Shaping a minibinder for a Kyanoviridae nuclease domain

A phenylalanine on an aromatic-rich helix lies at the heart of this site, within reach of two binder helices. The target is a PD-(D/E)XK nuclease domain-containing protein from Kyanoviridae, and the binder has 64 residues. Structures and outcomes alike are computed, not measured, with each effect judged by comparing predicted interfaces.

Target: MATHASRNTDQTGKHFEYFCEHLLSLCGHNVDEQVNVGLRPTGGAHNTDLIVDEEIIISLKYQDVAGTAEEKIPYEQMCLQHACETYGYKKAYILLAGPGWKHDDSYREGVFSQWMNTPDVVVINFDEFLDTFDLWNCFLSEVM

Starting binder: MSVSERIKDLKEKLKDASGKEAFEIVKNSGFGSPSELVNEVIQYYEDNPEEFDEFLEILFNAFR

Co-folded model of the target and the binder:
């Protein structure tokens, strides 16, 4: 019986980050990866995946299979709002990707907004990411 | 074709493609959306970061 070798489950997230960074860079954005933006409200270090054009935070959440990651979305929304207010970033996005999300439509539609005030944080999917940063011309745009 | 076969076919077709040709190859690849394509490629190369990087180089060069 063949056994599956021990897997690094972080590899799909790293691949997604690499893809997003390169696509943004190809389209002319300045991108910094794995940036410490400051402190969370709780005092711990807040490390983020991407900073775009020195002013926009993107938190990447790639999920292969359903797990506990869904409970982390509202926490990250609040921490990113804190970062925008405290450290001067203009906007933050939580980019949800991968087949493992069960409630991503709800998060993108603002299911928590009646209990949280995070006006500078938007939850998006990959298609919305392409629209937000005008990336269609570089990846799947119609020929100009 | 299976997902793995479509990814291999896409990679081979893109090696010599550019511009309009590259768009048609991706459009006809059988993936229903940019999100589906990205997800399937990431999962296919999960354990092989060097081949993932090679695929991305081929893909982005074709659209350059």
């Amino acid at each position: 019986m063949a056994t599956h070798a021990s897997r690094n489950t972080d590899q799909t997230g790293k691949h997604f980050e690499y893809f997003c960074e390169h696509l943004l860079s190809l389209c002319g954005h300045n991108v910094d990866e794995q940036v410490n933006v400051g402190l969370r409200p709780t005092g711990g270090a807040h490390n983020t995946d991407l900073i775009v054009d020195e002013e926009i935070i993107i938190s990447l959440k790639y999920q292969d299979v359903a797990g506990t990651a869904e409970e982390k979305i509202p926490y990250e929304q609040m921490c990113l709002q804190h970062a925008c207010e405290t450290y001067g970033y203009k906007k933050a996005y939580i980019l949800l990707a991968g087949p493992g999300w069960k409630h991503d439509d709800s998060y993108r539609e603002g299911v928590f907004s009646q209990w949280m005030n995070t006006p500078d944080v938007v939850v998006i999917n990959f298609d919305e990411f392409l629209d937000t940063f005008d990336l269609w011309n570089c990846f799947l745009s119609e020929v100009m | 074709m299976s997902v793995s076969e479509r990814i291999k076919d896409l990679k081979e077709k893109l090696k010599d493609a550019s511009g309009k040709e590259a768009f048609e190859i991706v459009k006809n690849s059988g993936f229903g959306s940019p999100s589906e394509l990205v997800n399937e490629v990431i999962q296919y190369y999960e354990d092989n970061p060097e081949e993932f990087d090679e695929f991305l180089e081929i893909l982005f060069n074709a659209f350059r």

Each step makes swaps in the parent, the best design so far. Swapped residues are the binder's, and the partners they touch are the target's.

Problem. Step 1 changes proline 34 to glutamine, serine 35 to tryptophan, asparagine 39 to valine and glutamate 46 to leucine. Pro34 rests on Phe126, Leu130, Trp136 and Phe139, and Ser35 grazes Phe126. Asn39 hydrogen-bonds to the Gly98 backbone, and Glu46 forms a salt bridge with Arg7. What happens?

Solution. Predicted affinity decreases sharply, and the binder cannot be placed reliably. A polar group in a hydrophobic patch may contribute, but no swap is isolated.

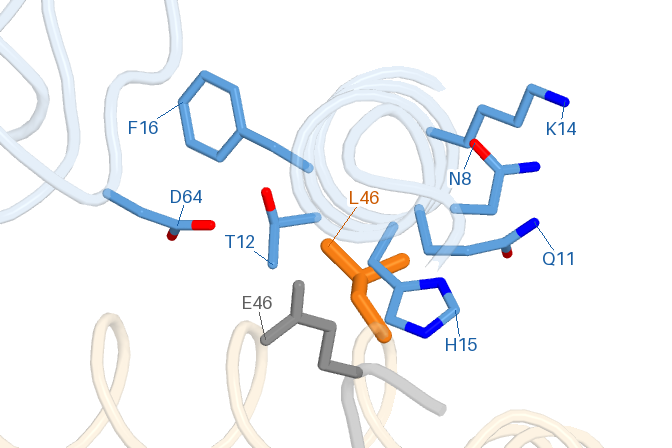
Glutamate 46 (old, gray) to leucine (new, orange), overlaid on the parent's pose near target Thr12, His15 and Asp64 (blue). Here and below, any dashes link polar atoms that lie close in one sampled model; the text goes by what most predictions agree on, which may be fewer bonds.

Problem. Step 2 takes leucine 56 to asparagine and phenylalanine 63 to proline. Leu56 lies against Tyr18 and Phe19, while Phe63 brushes Cys138 and Phe139. How does the pair fare?

Solution. There is a large decrease in predicted affinity, with no trustworthy pose. Asparagine may suit the aromatic surface poorly, and proline may disrupt the binder's fourth helix.

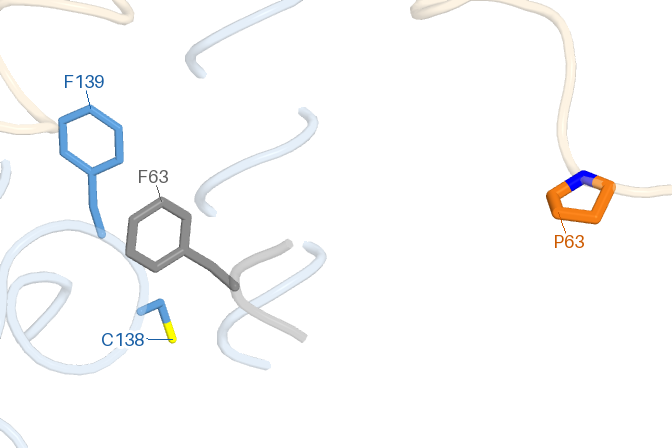
Phenylalanine 63 to proline, overlaid on the parent's pose beside target Cys138 and Phe139.

Problem. Step 3 swaps serine 35 to lysine, where the serine only skims Phe126 and Asp127. What follows?

Solution. Predicted affinity decreases steeply and the pose becomes uncertain. Serine's faint contacts do not explain this.

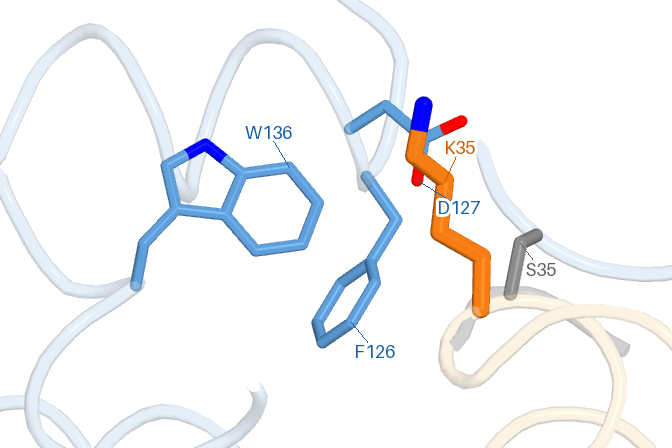
Serine 35 to lysine, overlaid on the parent's pose near target Phe126 and Asp127.

Problem. Step 4 changes lysine 20 to histidine, glutamine 43 to leucine, leucine 59 to alanine and phenylalanine 60 to valine. Lys20 has no steady partner, Gln43 grazes Tyr62, Leu59 meets Phe139, and Phe60 covers Phe19, His22, Leu23 and Leu26. What is the effect?

Solution. With no dependable pose, predicted affinity decreases greatly. Shrinking two neighboring hydrophobic residues probably leaves a gap.

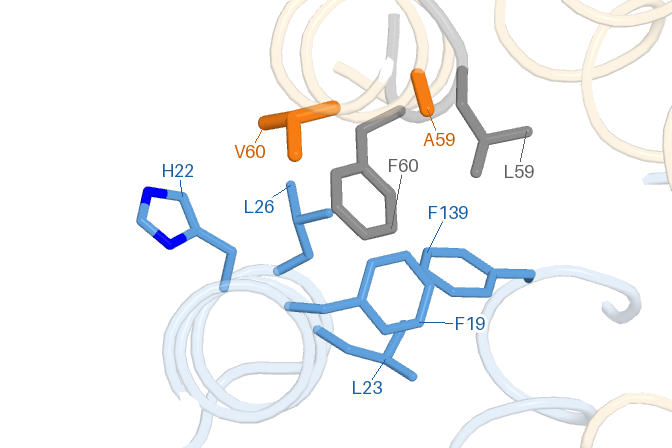
Phenylalanine 60 to valine and leucine 59 to alanine, with target Phe19, Leu23 and Phe139.

Problem. Step 5 takes leucine 56 to valine, at the contact with Tyr18 and Phe19. Which way does the prediction move?

Solution. Predicted affinity increases, making this the parent. Val56 keeps Tyr18 but leaves Phe19, and binder Asn39 moves its hydrogen bond from Gly98 to Tyr62. A shorter nonpolar side chain may let the helices settle more comfortably.

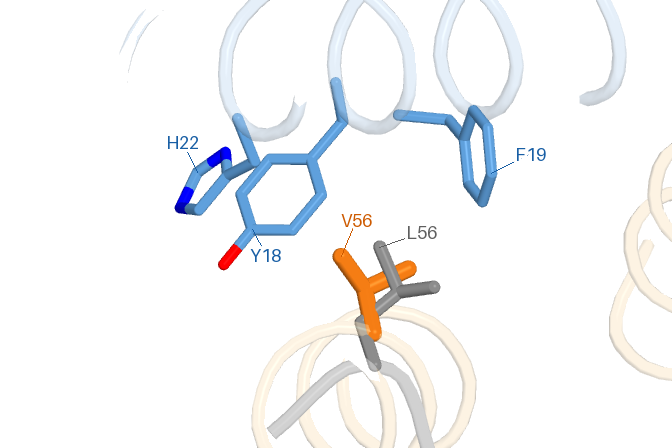
Leucine 56 to valine, beside target Tyr18, Phe19 and His22.

Problem. Step 6 changes phenylalanine 23 to lysine, glutamate 46 to alanine, phenylalanine 52 to tyrosine and glutamate 57 to aspartate. Phe23 touches Leu140, and Glu46 lies by Thr12 and His15, near the acidic Asp10 and Asp64. Phe52 rests on His15 and Tyr18, and Glu57 hydrogen-bonds to Tyr18. What results?

Solution. The set increases predicted affinity and is kept. Lys23 hydrogen-bonds to the Asn137 backbone and Tyr52 to the His15 backbone, while Ala46 and Asp57 make only light contact. The added bonds and reduced charge repulsion may both help.

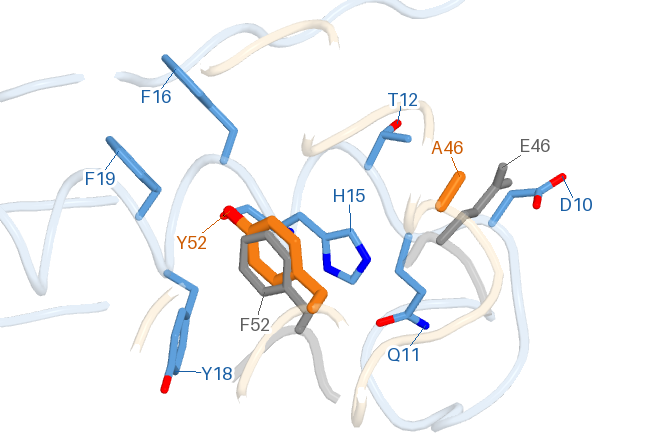
Glutamate 46 to alanine and phenylalanine 52 to tyrosine, near target Asp10, His15 and Tyr18.

Problem. Step 7 swaps proline 34 to leucine and asparagine 39 to aspartate. Pro34 now touches Phe126, Leu130, Trp136, Leu140 and Met144, while Asn39 just reaches Tyr62, Gly98 and Pro99. What do these swaps do?

Solution. Together they increase predicted affinity, and both carry forward. Leu34 nestles among Phe19, Phe126, Leu130 and Phe139, and Asp39 hydrogen-bonds to Tyr62. Leucine plausibly fills the hollow better, while the carboxylate suits tyrosine's hydroxyl.

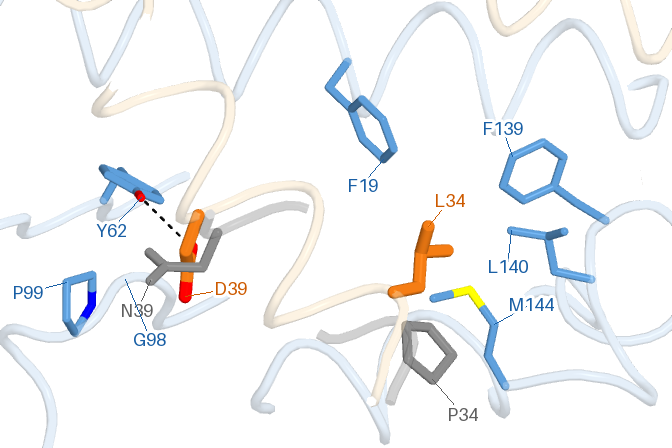
Proline 34 to leucine and asparagine 39 to aspartate, with target Phe19, Tyr62 and Phe139.

Problem. Step 8 changes serine 4 to alanine, aspartate 9 to asparagine, serine 35 to lysine and phenylalanine 63 to leucine. The first two lack steady partners, Ser35 touches Phe126, and Phe63 touches Phe139. How does this compare?

Solution. An increase in predicted affinity makes this the parent. Leu63 reaches both Leu26 and Phe139, perhaps fitting better than the ring, and residues 4 and 9 remain without partners. Lys35, costly in step 3, rests on Phe126, so its effect seems to depend on context.

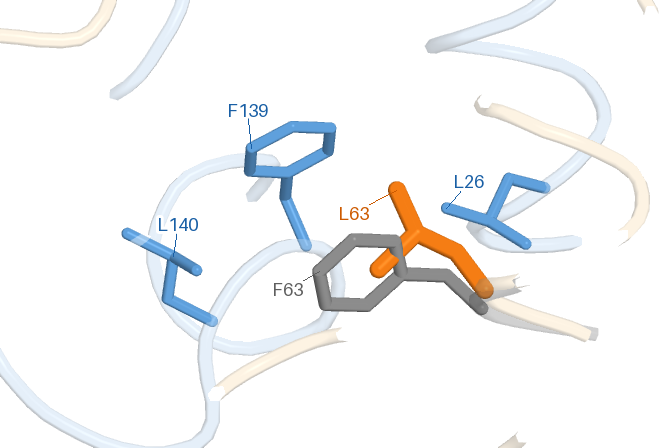
Phenylalanine 63 to leucine, among target Leu26, Phe139 and Leu140.

Problem. Step 9 takes arginine 64 to glutamine, at a terminus that brushes Leu26. What is the result?

Solution. Predicted affinity is essentially unchanged, so the parent stays. Gln64 leans on Leu26, but this peripheral contact apparently adds little.

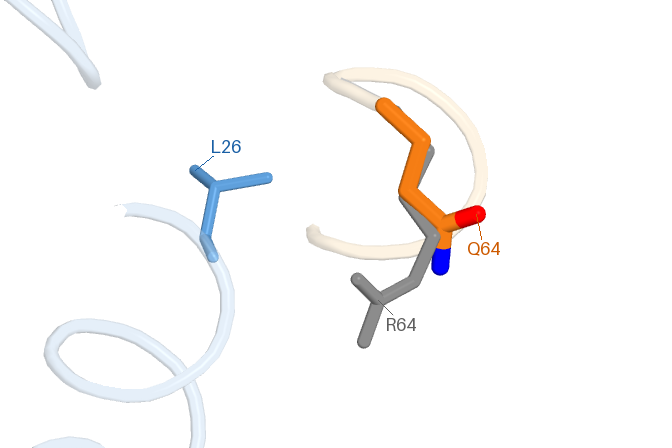
Arginine 64 to glutamine, next to target Leu26.

Problem. Step 10 changes lysine 35 to tyrosine, aspartate 39 to phenylalanine, proline 49 to threonine and valine 56 to leucine. Lys35 meets Phe126, Asp39 bonds to Tyr62, Pro49 meets Gln11, and Val56 touches Tyr18 and His22. What happens?

Solution. Predicted affinity decreases. Tyr35 bonds to the Gly98 backbone, Thr49 meets His15 and Leu56 regains Phe19, but Phe39 loses the Tyr62 bond. Binder residues 52, 53 and 57 lose contacts with Tyr18, suggesting that leucine displaces their helix.

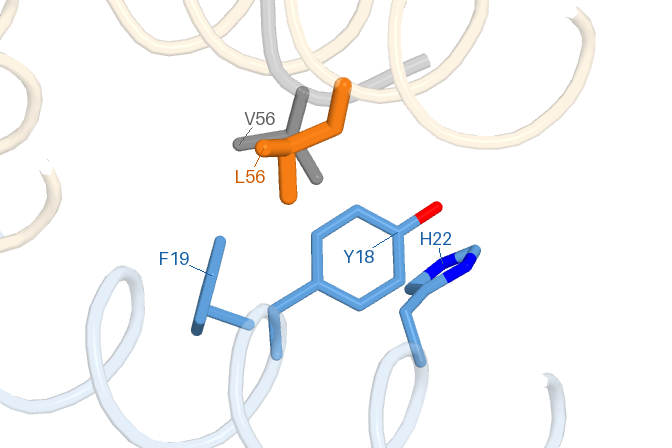
Valine 56 to leucine, facing target Tyr18, Phe19 and His22.

Problem. Step 11 swaps valine 26 to alanine, lysine 35 to asparagine, tyrosine 52 to glutamate and leucine 59 to isoleucine. Val26 touches Phe139, Lys35 touches Phe126, Tyr52 engages His15 and Tyr18, and Leu59 skims Phe19. What should we expect?

Solution. The decrease in predicted affinity is large, and no reliable pose emerges. Losing the ring at 52 is one plausible cause.

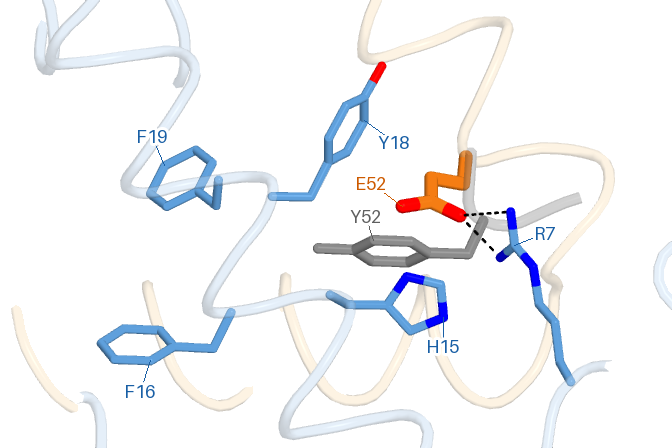
Tyrosine 52 to glutamate, near target His15 and Tyr18.

Problem. Step 12 takes isoleucine 42 to leucine and phenylalanine 60 to histidine. Ile42 sits among Thr12, His15, Phe16 and Tyr62, while Phe60 spans Phe19, His22, Leu23, Leu26 and Phe139. What follows?

Solution. Predicted affinity decreases heavily, leaving the placement in doubt. Either altered branching at 42 or a polar ring at 60 could spoil the fit.

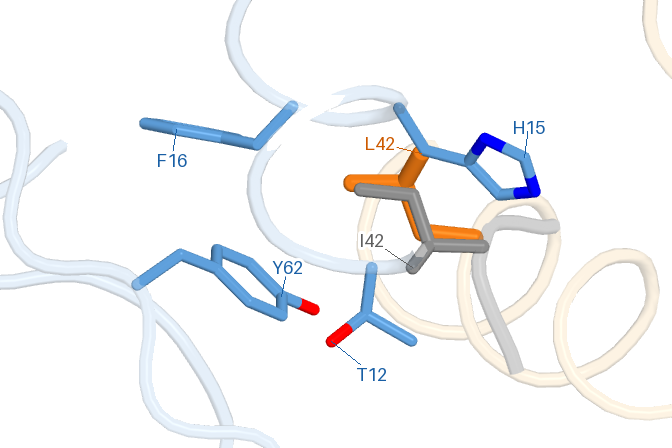
Isoleucine 42 to leucine, overlaid on the parent's pose amid target Thr12, His15, Phe16 and Tyr62.

Problem. Step 13 changes aspartate 39 to leucine, where the aspartate bonds to Tyr62 and touches Pro99. What is the effect?

Solution. This swap decreases predicted affinity. Leu39 touches Tyr62 but cannot hydrogen-bond to it, and new bonds from binder Gln43 to Tyr62 and Asp64 apparently do not compensate.

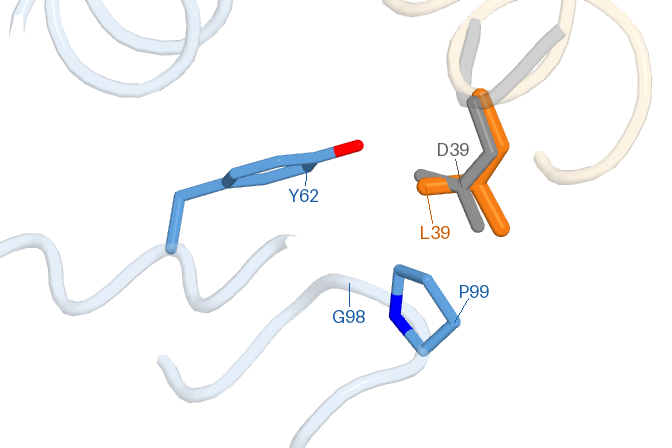
Aspartate 39 to leucine, by target Tyr62, Gly98 and Pro99.

Problem. Step 14 swaps aspartate 39 to asparagine, alanine 46 to aspartate, proline 49 to leucine and phenylalanine 60 to methionine. Asp39 bonds to Tyr62, Ala46 grazes Thr12 and His15, Pro49 meets Gln11, and Phe60 covers the patch around Leu23. How does it fare?

Solution. No credible pose is found, and predicted affinity decreases sharply. Returning an acid near target Asp10 and Asp64 may be part of the cost.

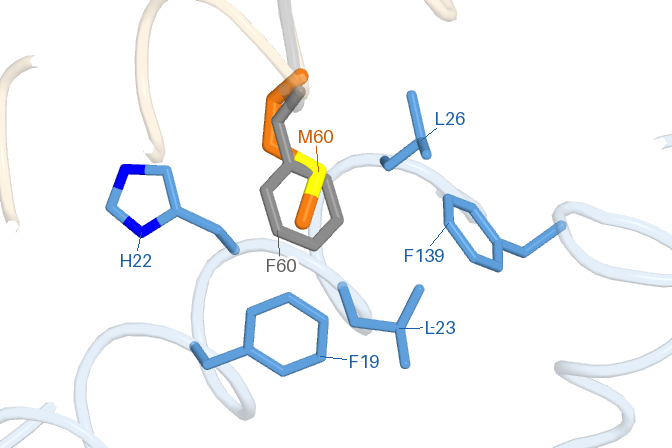
Phenylalanine 60 to methionine, with target Phe19, His22, Leu23 and Leu26.

Problem. Step 15 changes lysine 35 to histidine, tyrosine 52 to serine, phenylalanine 60 to leucine and leucine 63 to phenylalanine. Lys35 meets Phe126, Tyr52 engages His15 and Tyr18, and Phe60 and Leu63 share Leu26 and Phe139. What results?

Solution. Predicted affinity decreases greatly as the binder shifts. His35 keeps Phe126, but Ser52 has no steady partner, Leu60 slides toward Tyr18, and Phe63 meets Phe19, Phe139 and Val143. The missing ring at 52 may free the helix to slip.

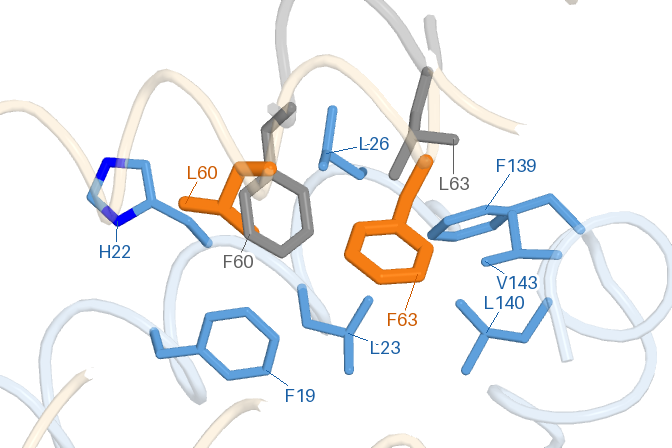
Phenylalanine 60 to leucine and leucine 63 to phenylalanine, near target Phe19, Phe139 and Val143.

Problem. Step 16 takes lysine 27 to leucine, glutamine 43 to methionine, proline 49 to lysine and phenylalanine 60 to leucine. The first two lack steady partners, Pro49 meets Gln11, and Phe60 spans Phe19 to Leu26. Where does this land?

Solution. Predicted affinity holds about level, and the parent remains. Leu27 stays unengaged, Met43 touches Asp64 and Lys49 touches His15. Leu60 keeps His22, Leu23, Leu26 and Phe139, suggesting that a ring is not essential there.

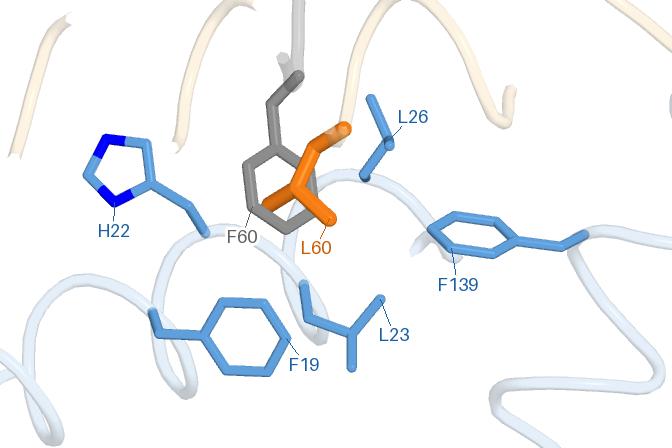
Phenylalanine 60 to leucine, against target His22, Leu23, Leu26 and Phe139.

Problem. Step 17 changes lysine 35 to tryptophan, aspartate 39 to isoleucine, phenylalanine 60 to tyrosine and leucine 63 to phenylalanine. Lys35 meets Phe126, Asp39 bonds to Tyr62, and residues 60 and 63 share Leu26 and Phe139. What happens?

Solution. Predicted affinity decreases steeply, without a convincing pose. Added bulk and the removal of a hydrogen-bonding group may both contribute.

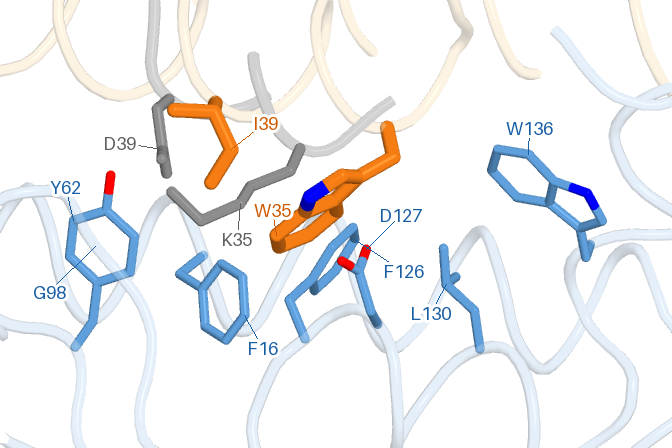
Lysine 35 to tryptophan and aspartate 39 to isoleucine, overlaid on the parent's pose near target Tyr62 and Phe126.

The best design comes from step 8 and carries the swaps of steps 5 through 8. Its interface is confidently modelled, and its predicted affinity is far above that of the start.

Final binder: MSVAERIKNLKEKLKDASGKEAKEIVKNSGFGSLKELVDEVIQYYADNPEEYDEFVDILFNALR

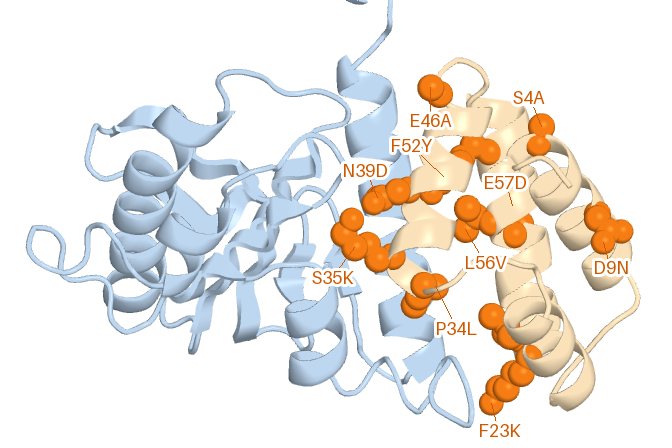
The final complex, with the target pale blue, the binder pale orange and side chains that differ from the start as orange spheres.

The predictions favor hydrophobic side chains fitted to the target's Phe19, Leu26, Phe126 and Phe139 surface: binder Leu34, Val38, Leu63 and phenylalanine, or possibly leucine, at 60. Along target His15 and Tyr18, they favor a ring at binder position 52 and compact valine at 56, with Ile42 nearby against Phe16. Target Tyr62 appears to want a hydrogen-bond partner such as binder Asp39. They lean against hydrophobic replacements at 39, acids at 46, small or polar residues at 60 and proline at 63, though only the first has support from a lone swap.